# Minibinder substitutions against an ABM domain-containing protein

The starting design was a 93-residue minibinder that lay with its second and third helices against an ABM domain-containing protein from Sordariomycetidae.

Target: MHVFFSLAFVFTRIIATMARSNCTDETYYSVSTLNVLPQNVAKVAEFFTRVSEETLKNEPAAQIYKWYKVAGKDQFVYIEQFASEADYRVHQNKSYVQGLYKEYLPYITEPFVFYPVDNTANRTVGGFERL

Starting design: SIKEIKKKLLEELIEDLDNLPDTSPAPPQDWEGVKNQIKIILDYFKDIGSDDPEESLELLKRQFRFLKKLLKSVPPEQRKEVKKEIEKVIKEL

Folding the sequences together gives this model.
């Protein structure tokens, strides 16, 4: 049994965990919803699948980019996290995002609703992410 | 004509904006997102026209309803700028 290997492995994992779990007060959170007609749910999901793939490929500052169909409603919920507000604004200006905002207009029933998440310097946010 | 319908609808939006009370609800925190939506919808609204006039009118009315809803979220200090954006679209028709 090599105790030195076990301690070094645990120490390395702790350092990596601490580095990845350190959200900063620059971290930007976005929660939004989009209402669609029931016949358009699949089409709108295709649009956001494409945007998700482009975001994953091109935007390393996009830390969380998830969306869900709300059960019992013709509605999507979007949960996003970026390294900074500037990174979020870069995302919003990407051609594949701007293009989507125009392309989806015939398929939606209401404009996007952006919830006013507390992104202030003294923000009230919480939770965890499992590594 | 579709151009005249567009102009009348946009002029109604200007009137709605001018008639918003000074005590309107606080705007969403993501004003940049709301502003971007207004700009994109106005550009799409300007360009609506098709081989099917009835379909074009339905699309136009839907975009009009989106704009009416979004205008209620424009903070008082931004209303003059949004009004100028709408007037710009009217001139470009």
């Amino acid at each position: 049994m090599h105790v030195f290997f076990s301690l070094a492995f645990v120490f390395t994992r702790i350092i990596a965990t601490m580095a990845r779990s350190n959200c900063t007060d620059e971290t930007y959170y976005s929660v939004s919803t989009l209402n669609v007609l029931p016949q358009n749910v699949a089409k709108v999901a295709e649009f956001f699948t494409r945007v998700s793939e482009e975001t994953l490929k091109n935007e390393p500052a996009a830390q969380i980019y998830k969306w869900y169909k709300v059960a019992g409603k013709d509605q999507f919920v979007y949960i996003e996290q970026f390294a900074s507000e500037a990174d979020y604004r870069v995302h919003q200006n990407k051609s594949y995002v701007q293009g989507l905002y125009k392309e989806y207009l015939p398929y939606i029933t209401e404009p996007f609703v952006f919830y006013p998440v507390d992104n202030t310097a003294n923000r009230t946010v919480g939770g965890f992410e499992r590594l | 004509s579709i151009k005249e319908i567009k102009k009348k609808l946009l002029e109604e939006l200007i009137e709605d904006l001018d008639n918003l009370p000074d005590t309107s609800p606080a705007p969403p925190q993501d004003w940049e997102g709301v502003k971007n939506q207004i700009k994109i919808i106005l550009d799409y609204f300007k360009d609506i026209g098709s081989d099917d006039p009835e379909e074009s009118l339905e699309l136009l009315k839907r975009q009009f309803r989106f704009l009416k809803k979004l205008l209620k979220s424009v903070p008082p200090e931004q209303r003059k700028e949004v009004k100028k954006e709408i007037e710009k679209v009217i001139k470009e028709l």

Binder helix 2 ran along target Tyr101, Lys102 and Leu105, while helix 3 covered the target's Pro106 and its loop from Ile108 to Pro111. Salt bridges reached target Arg89, Lys102 and Glu110. All structures and binding effects here are computational inferences, not observations.

Each variant was made from the incumbent, the best design so far. Substituted residues are the binder's, and their contact partners are the target's.

## Variant 1

Asn36Tyr, Ile40Trp and Tyr44Arg changed helix 2, and Lys69Ile changed helix 3. Asn36 had hydrogen-bonded to target Gln98, Ile40 touched Tyr101 and Lys102, Tyr44 touched Lys102 and Leu105, and Lys69 paired with Glu110. After these substitutions, the binder showed a large predicted loss in affinity.

Tyr36 and Trp40 kept the old partners, but Arg44 left Leu105 and Ile69 traded its salt bridge for contact with Pro111. Both losses may have mattered.

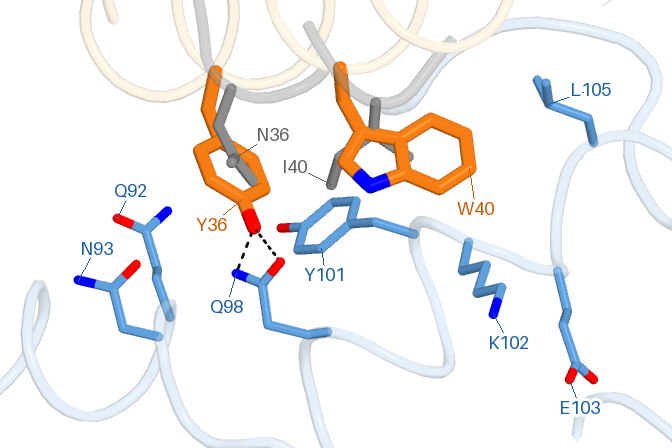
Ile40Trp and Asn36Tyr near target Gln98, Tyr101 and Lys102, with old side chains gray, new ones orange and target residues blue. These views use one predicted model apiece and draw its polar contacts as dashes; a bond that most other predictions lack is treated as absent in the text.

## Variant 2

Glu32Asp, Gly33Arg, Asn36Tyr and Ile40Tyr all lay in helix 2. Glu32 had rested on target Arg89, Gly33 grazed Arg89 and Phe114, and Asn36 and Ile40 met Gln98, Tyr101 and Lys102. Against the incumbent, predicted binding was roughly a tie.

Asp32 paired with Arg89, and Arg33, Tyr36 and Tyr40 added hydrogen bonds. The loss of the salt bridges to Lys102 perhaps offset these gains.

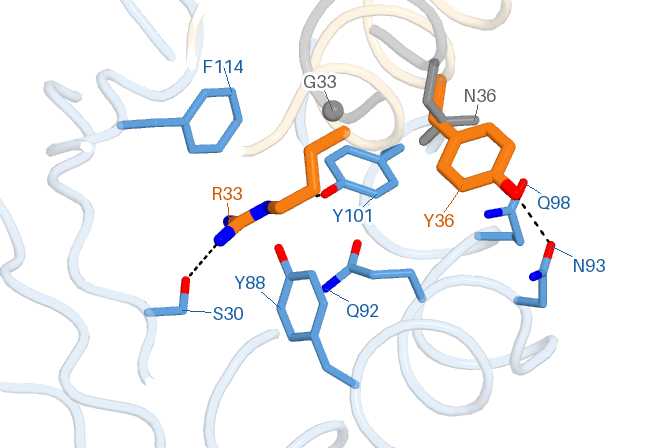
Gly33Arg and Asn36Tyr near target Ser30, Gln92, Asn93 and Tyr101.

## Variant 3

Glu32Asp shortened the acid beside target Arg89, and Ile40Leu moved the branch point of the side chain on Tyr101 and Lys102. The computed consequence was weakened binding.

Asp32 paired with Arg89 but approached the like-charged Glu85, and Leu40 lost Lys102. Since Asp32 also appeared in the preceding tie, leucine's shape may have contributed.

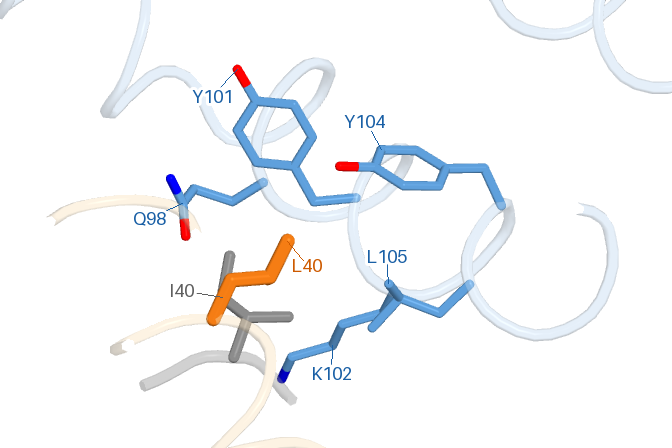
Ile40Leu near target Tyr101 and Lys102.

## Variant 4

Tyr44Met replaced the ring on target Lys102 and Leu105, and Lys69Arg replaced the partner of Glu110. This sequence was predicted to bind more loosely.

Both new residues kept those contacts, and the loop before helix 2 shifted, so the contacts offered no clear explanation.

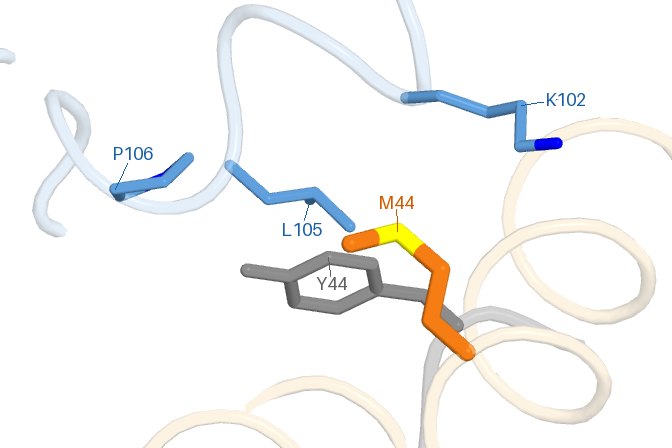
Tyr44Met near target Lys102 and Leu105.

## Variant 5

Tyr44Trp enlarged the same ring, and Asp47Ser removed a helix 2 acid paired with target Lys102. Relative to the incumbent, these made a much poorer binder in the model.

Trp44 still touched Lys102 and Leu105, but Ser47 reached nothing and binder Leu59 left Pro106. Lost charge pairing and extra bulk were both plausible causes.

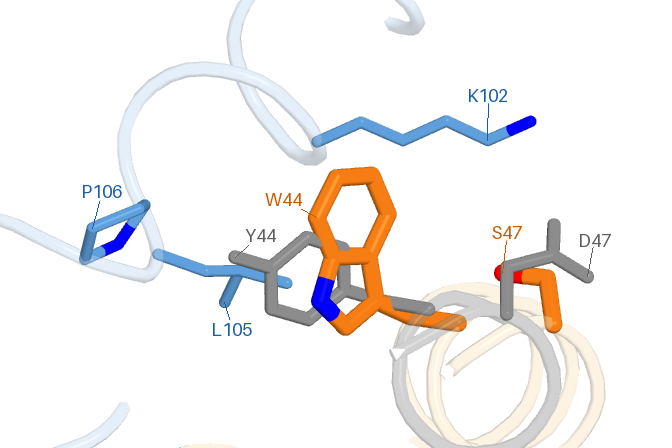
Tyr44Trp and Asp47Ser near target Lys102, Leu105 and Pro106.

## Variant 6

Gln29Lys and Asp30Trp altered loop residues touching target Pro116 and Arg89, while Ile41Phe and Tyr44Gln altered helix 2 residues on Leu105. Carrying them, the binder was expected to attach far less firmly.

No reliable binding arrangement emerged, so the cause could not be traced.

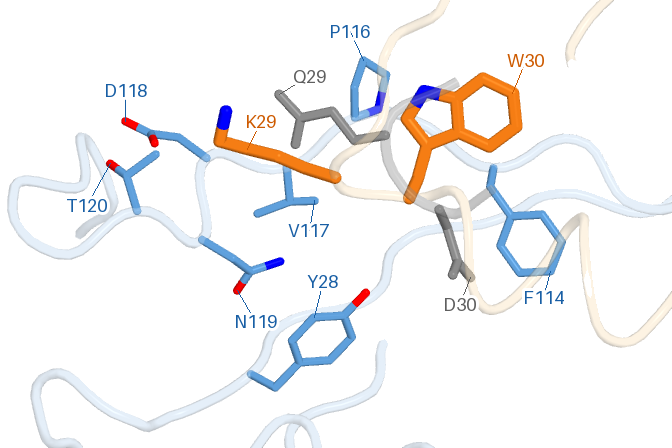
Gln29Lys and Asp30Trp with target Tyr28, Phe114 and Pro116.

## Variant 7

Tyr44Gln again replaced the ring on target Lys102 and Leu105, and Gln63Arg changed a helix 3 residue that grazed Leu105. Predicted affinity afterward was far below the incumbent's.

Gln44 only brushed its partners, Arg63 found none, and the salt bridges to Lys102 disappeared. Polar glutamine was probably poor cover for leucine.

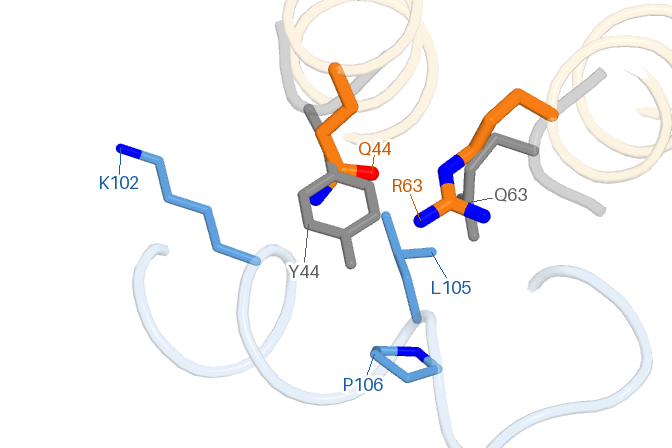
Tyr44Gln and Gln63Arg near target Lys102 and Leu105.

## Variant 8

Asp30Gln and Asp43Glu changed the partners of target Arg89 and Lys102. In helix 3, Arg62Met removed a hydrogen bond to the Pro106 backbone, and Phe66His changed the ring spanning Leu105 and Ile108 through Pro111. In modelled binding, the advantage went to the incumbent.

Gln30 engaged Tyr28 and Phe114, and Met62 lay on Pro106. However, Glu43 lost Lys102 and the smaller, more polar His66 lost Leu105, either of which could have been costly.

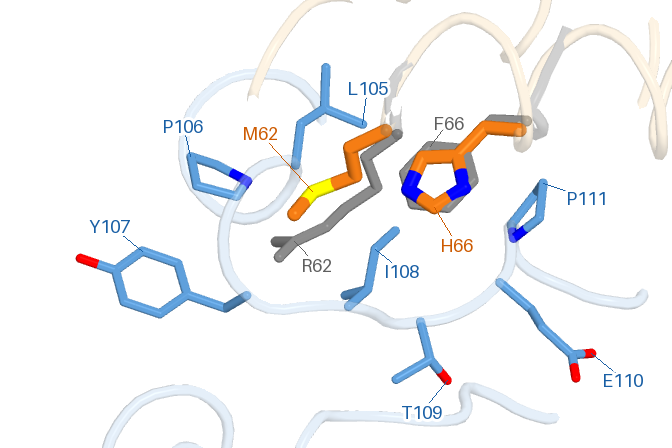
Phe66His and Arg62Met near target Leu105, Pro106 and Pro111.

## Variant 9

Gln29Ile and Asp30Lys changed the loop contacts with target Pro116 and Arg89, while Tyr44His and Gln63Glu changed neighbors of Leu105. The predicted consequence was greatly weakened binding.

Lys30 moved to target Tyr28, Tyr29 and Phe114, but Ile29, His44 and Glu63 made only glancing contact. Binder Asp47 also lost Lys102, suggesting a loosened grip around position 44.

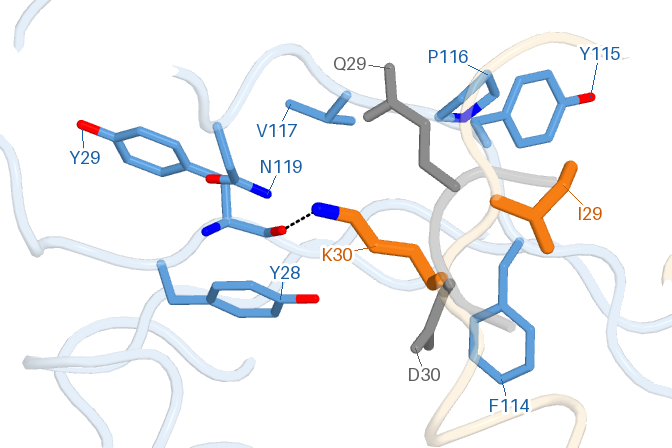
Asp30Lys and Gln29Ile near target Tyr28, Phe114 and Pro116.

## Variant 10

Gln29Leu, Glu32Asp and Ile40Trp changed contacts with target Pro116, Arg89, Tyr101 and Lys102. Gln37Trp replaced a helix 2 amide hydrogen-bonded to the Phe112 backbone. The sequence bound far more loosely in the prediction.

The model could not place the binder with confidence. Tryptophans about a helical turn apart may have crowded the interface.

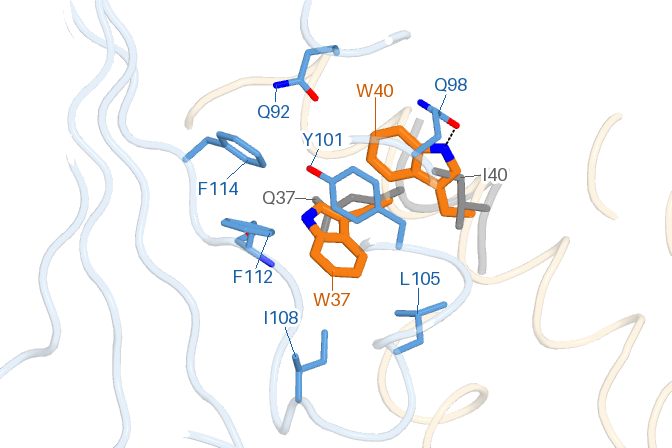
Gln37Trp and Ile40Trp with target Tyr101, Leu105 and Phe112.

## Variant 11

Ile14Val lay in helix 1, without target contact. Ile40Val trimmed the residue on target Tyr101 and Lys102, Asp43Ser removed a charge facing Lys102, and Leu59Gln changed a helix 3 contact with Pro106. Together they made a roughly equivalent binder by computation, and the incumbent stayed.

Val40, branched like isoleucine, kept both partners, and Gln59 stayed on Pro106. Ser43 hydrogen-bonded to Lys102, apparently an adequate stand-in for the salt bridge.

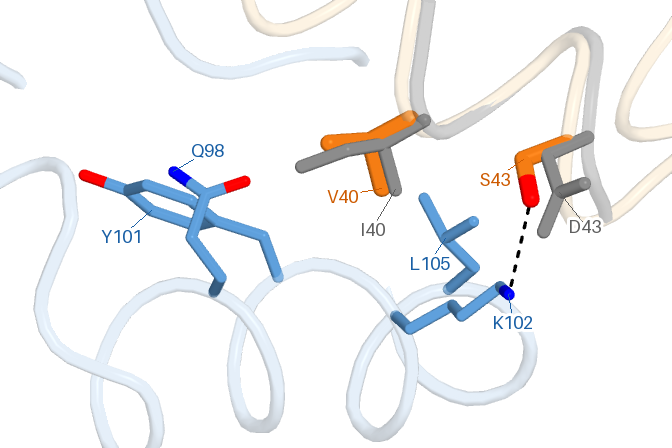
Ile40Val and Asp43Ser near target Tyr101 and Lys102.

## Variant 12

Gly33Glu added an acid where glycine had grazed target Arg89 and Phe114, and Ile41Gln put an amide in place of a hydrocarbon on Leu105. With both, the binder was predicted to attach less firmly.

Glu33 hydrogen-bonded to Tyr88 and touched Gln92 and Phe114, while Gln41 remained on Leu105. Burying polar groups against these largely nonpolar surfaces may have outweighed the added contacts.

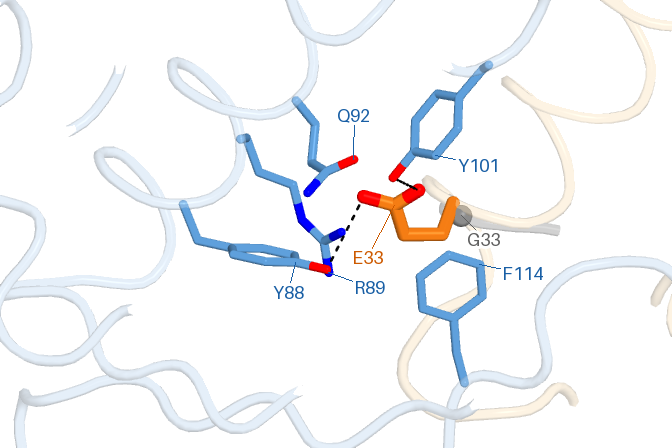
Gly33Glu near target Tyr88, Gln92 and Phe114.

## Variant 13

Gln29Ser, Glu32Ile and Tyr44Arg changed contacts with target Pro116, Arg89, Lys102 and Leu105. Phe66Tyr added a hydroxyl to the ring on the Ile108 to Pro111 loop. Computed affinity then showed a large loss.

No trustworthy complex was obtained. Arg44 had also featured in variant 1's large loss, though it was never isolated.

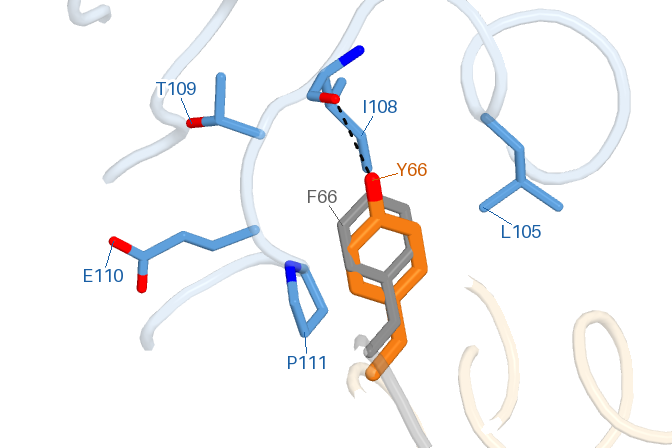
Phe66Tyr with target Leu105, Ile108 and Pro111.

## Variant 14

Asp16Ile changed a helix 1 residue with no lasting target contact, and Arg62Met removed the hydrogen bond to the target's Pro106 backbone. In predicted binding, the advantage went to the variant, which became the incumbent.

Met62 lay against Pro106, whose nonpolar ring plausibly suited it, so variant 8's loss probably came from its other substitutions. Ile16 made no contact but might have acted through the binder's fold, leaving the credit shared.

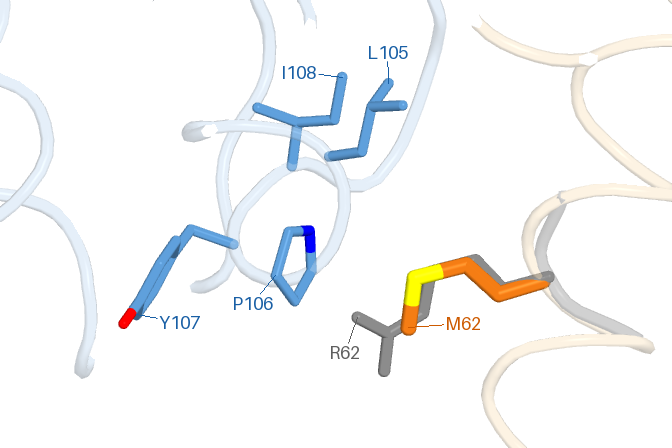
Arg62Met near target Leu105 and Pro106.

## Variant 15

Pro27Ile changed a loop residue free of the target, and Asn36Gln lengthened the amide bonded to target Gln98. The modelled consequence was essentially preserved binding, and neither was carried forward.

Ile27 stayed clear, while Gln36 bonded to the Gln92 backbone and touched Tyr101, apparently an even exchange.

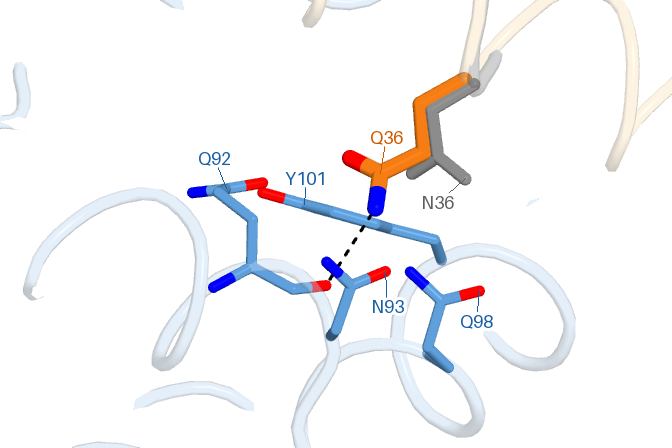
Asn36Gln near target Gln92, Gln98 and Tyr101.

## Variant 16

Asp30Gly and Glu32Asn removed the acids facing target Arg89. Met62Lys changed the residue on Pro106, and Phe66Leu replaced the ring over Leu105 and the following loop. This sequence was predicted to bind far more loosely than the incumbent.

Gly30 touched nothing, Asn32 barely reached Arg89, and Lys62 stayed on Pro106. Leu66 lost Leu105 and Thr109, and binder Asp47 lost Lys102. Thinner contact at both ends of the site was the likely cause.

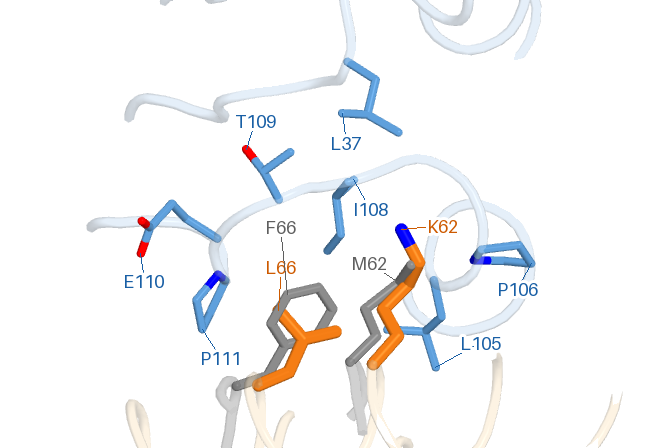
Phe66Leu and Met62Lys near target Leu105, Pro106 and Thr109.

## Variant 17

Thr23Asn changed a loop residue without target contact, and Asp30Leu removed the salt bridge to target Arg89. Gly33Asn added a side chain near Arg89 and Phe114, and Asp47Glu lengthened the acid paired with Lys102. Relative to the incumbent, they made a better predicted binder and were kept.

Asn33 hydrogen-bonded to Tyr88 and Arg89 and lay on Phe114, possibly compensating for Leu30, which made only light contact. Glu47 retained its salt bridge, Asn23 touched nothing, and binder Tyr44 lost Lys102. No substitution was isolated.

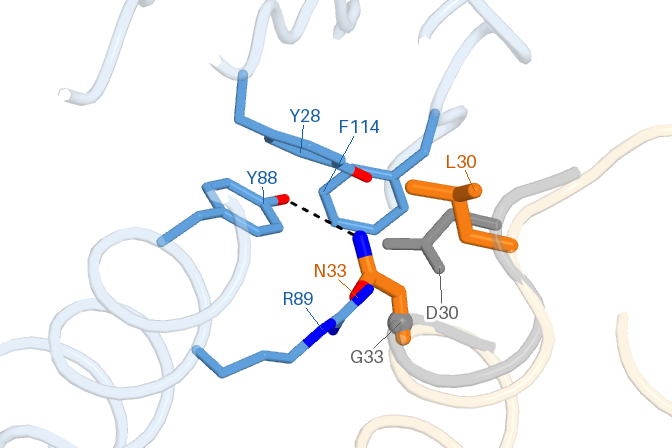
Asp30Leu and Gly33Asn near target Tyr88, Arg89 and Phe114.

## The final design

The best design overall was variant 17, carrying Asp16Ile, Thr23Asn, Asp30Leu, Gly33Asn, Asp47Glu and Arg62Met. It was predicted to bind better than the start, with a confidently modelled interface.

Final design: SIKEIKKKLLEELIEILDNLPDNSPAPPQLWENVKNQIKIILDYFKEIGSDDPEESLELLKMQFRFLKKLLKSVPPEQRKEVKKEIEKVIKEL

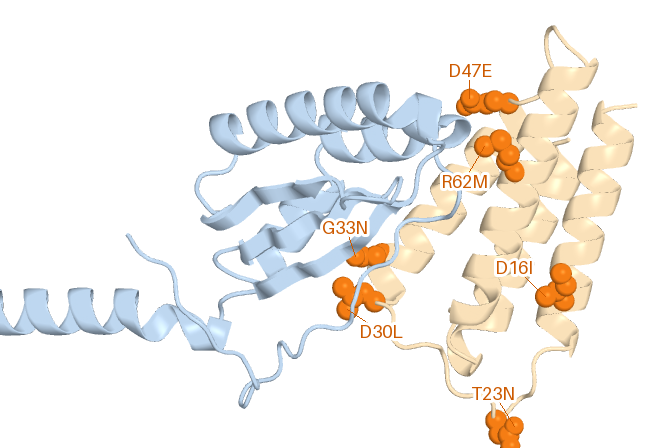
The final complex, with the target pale blue, the binder pale orange and side chains differing from the start as orange spheres.

## What the target wants

The predictions favored nonpolar cover for target Leu105, Pro106 and the following loop, supplied by binder Ile41, Tyr44, Met62 and Phe66. Every variant replacing Ile41, Tyr44 or Phe66 fared worse, though always alongside other substitutions. Over target Tyr101, binder position 40 suited isoleucine and tolerated valine or tyrosine, whereas leucine and tryptophan appeared only in losses.

Around that core, the predictions favored an acid at binder position 47 for target Lys102 and a small neutral amide at 33 for Tyr88 and Arg89. Binder Gln37 on the target's Phe112 backbone and Lys69 on its Glu110 were best left alone, while binder positions 30, 36, 43 and 59 allowed some variation. The changes to avoid were added bulk at 37, polar replacements around target Leu105, and any shrinking of the ring at 66.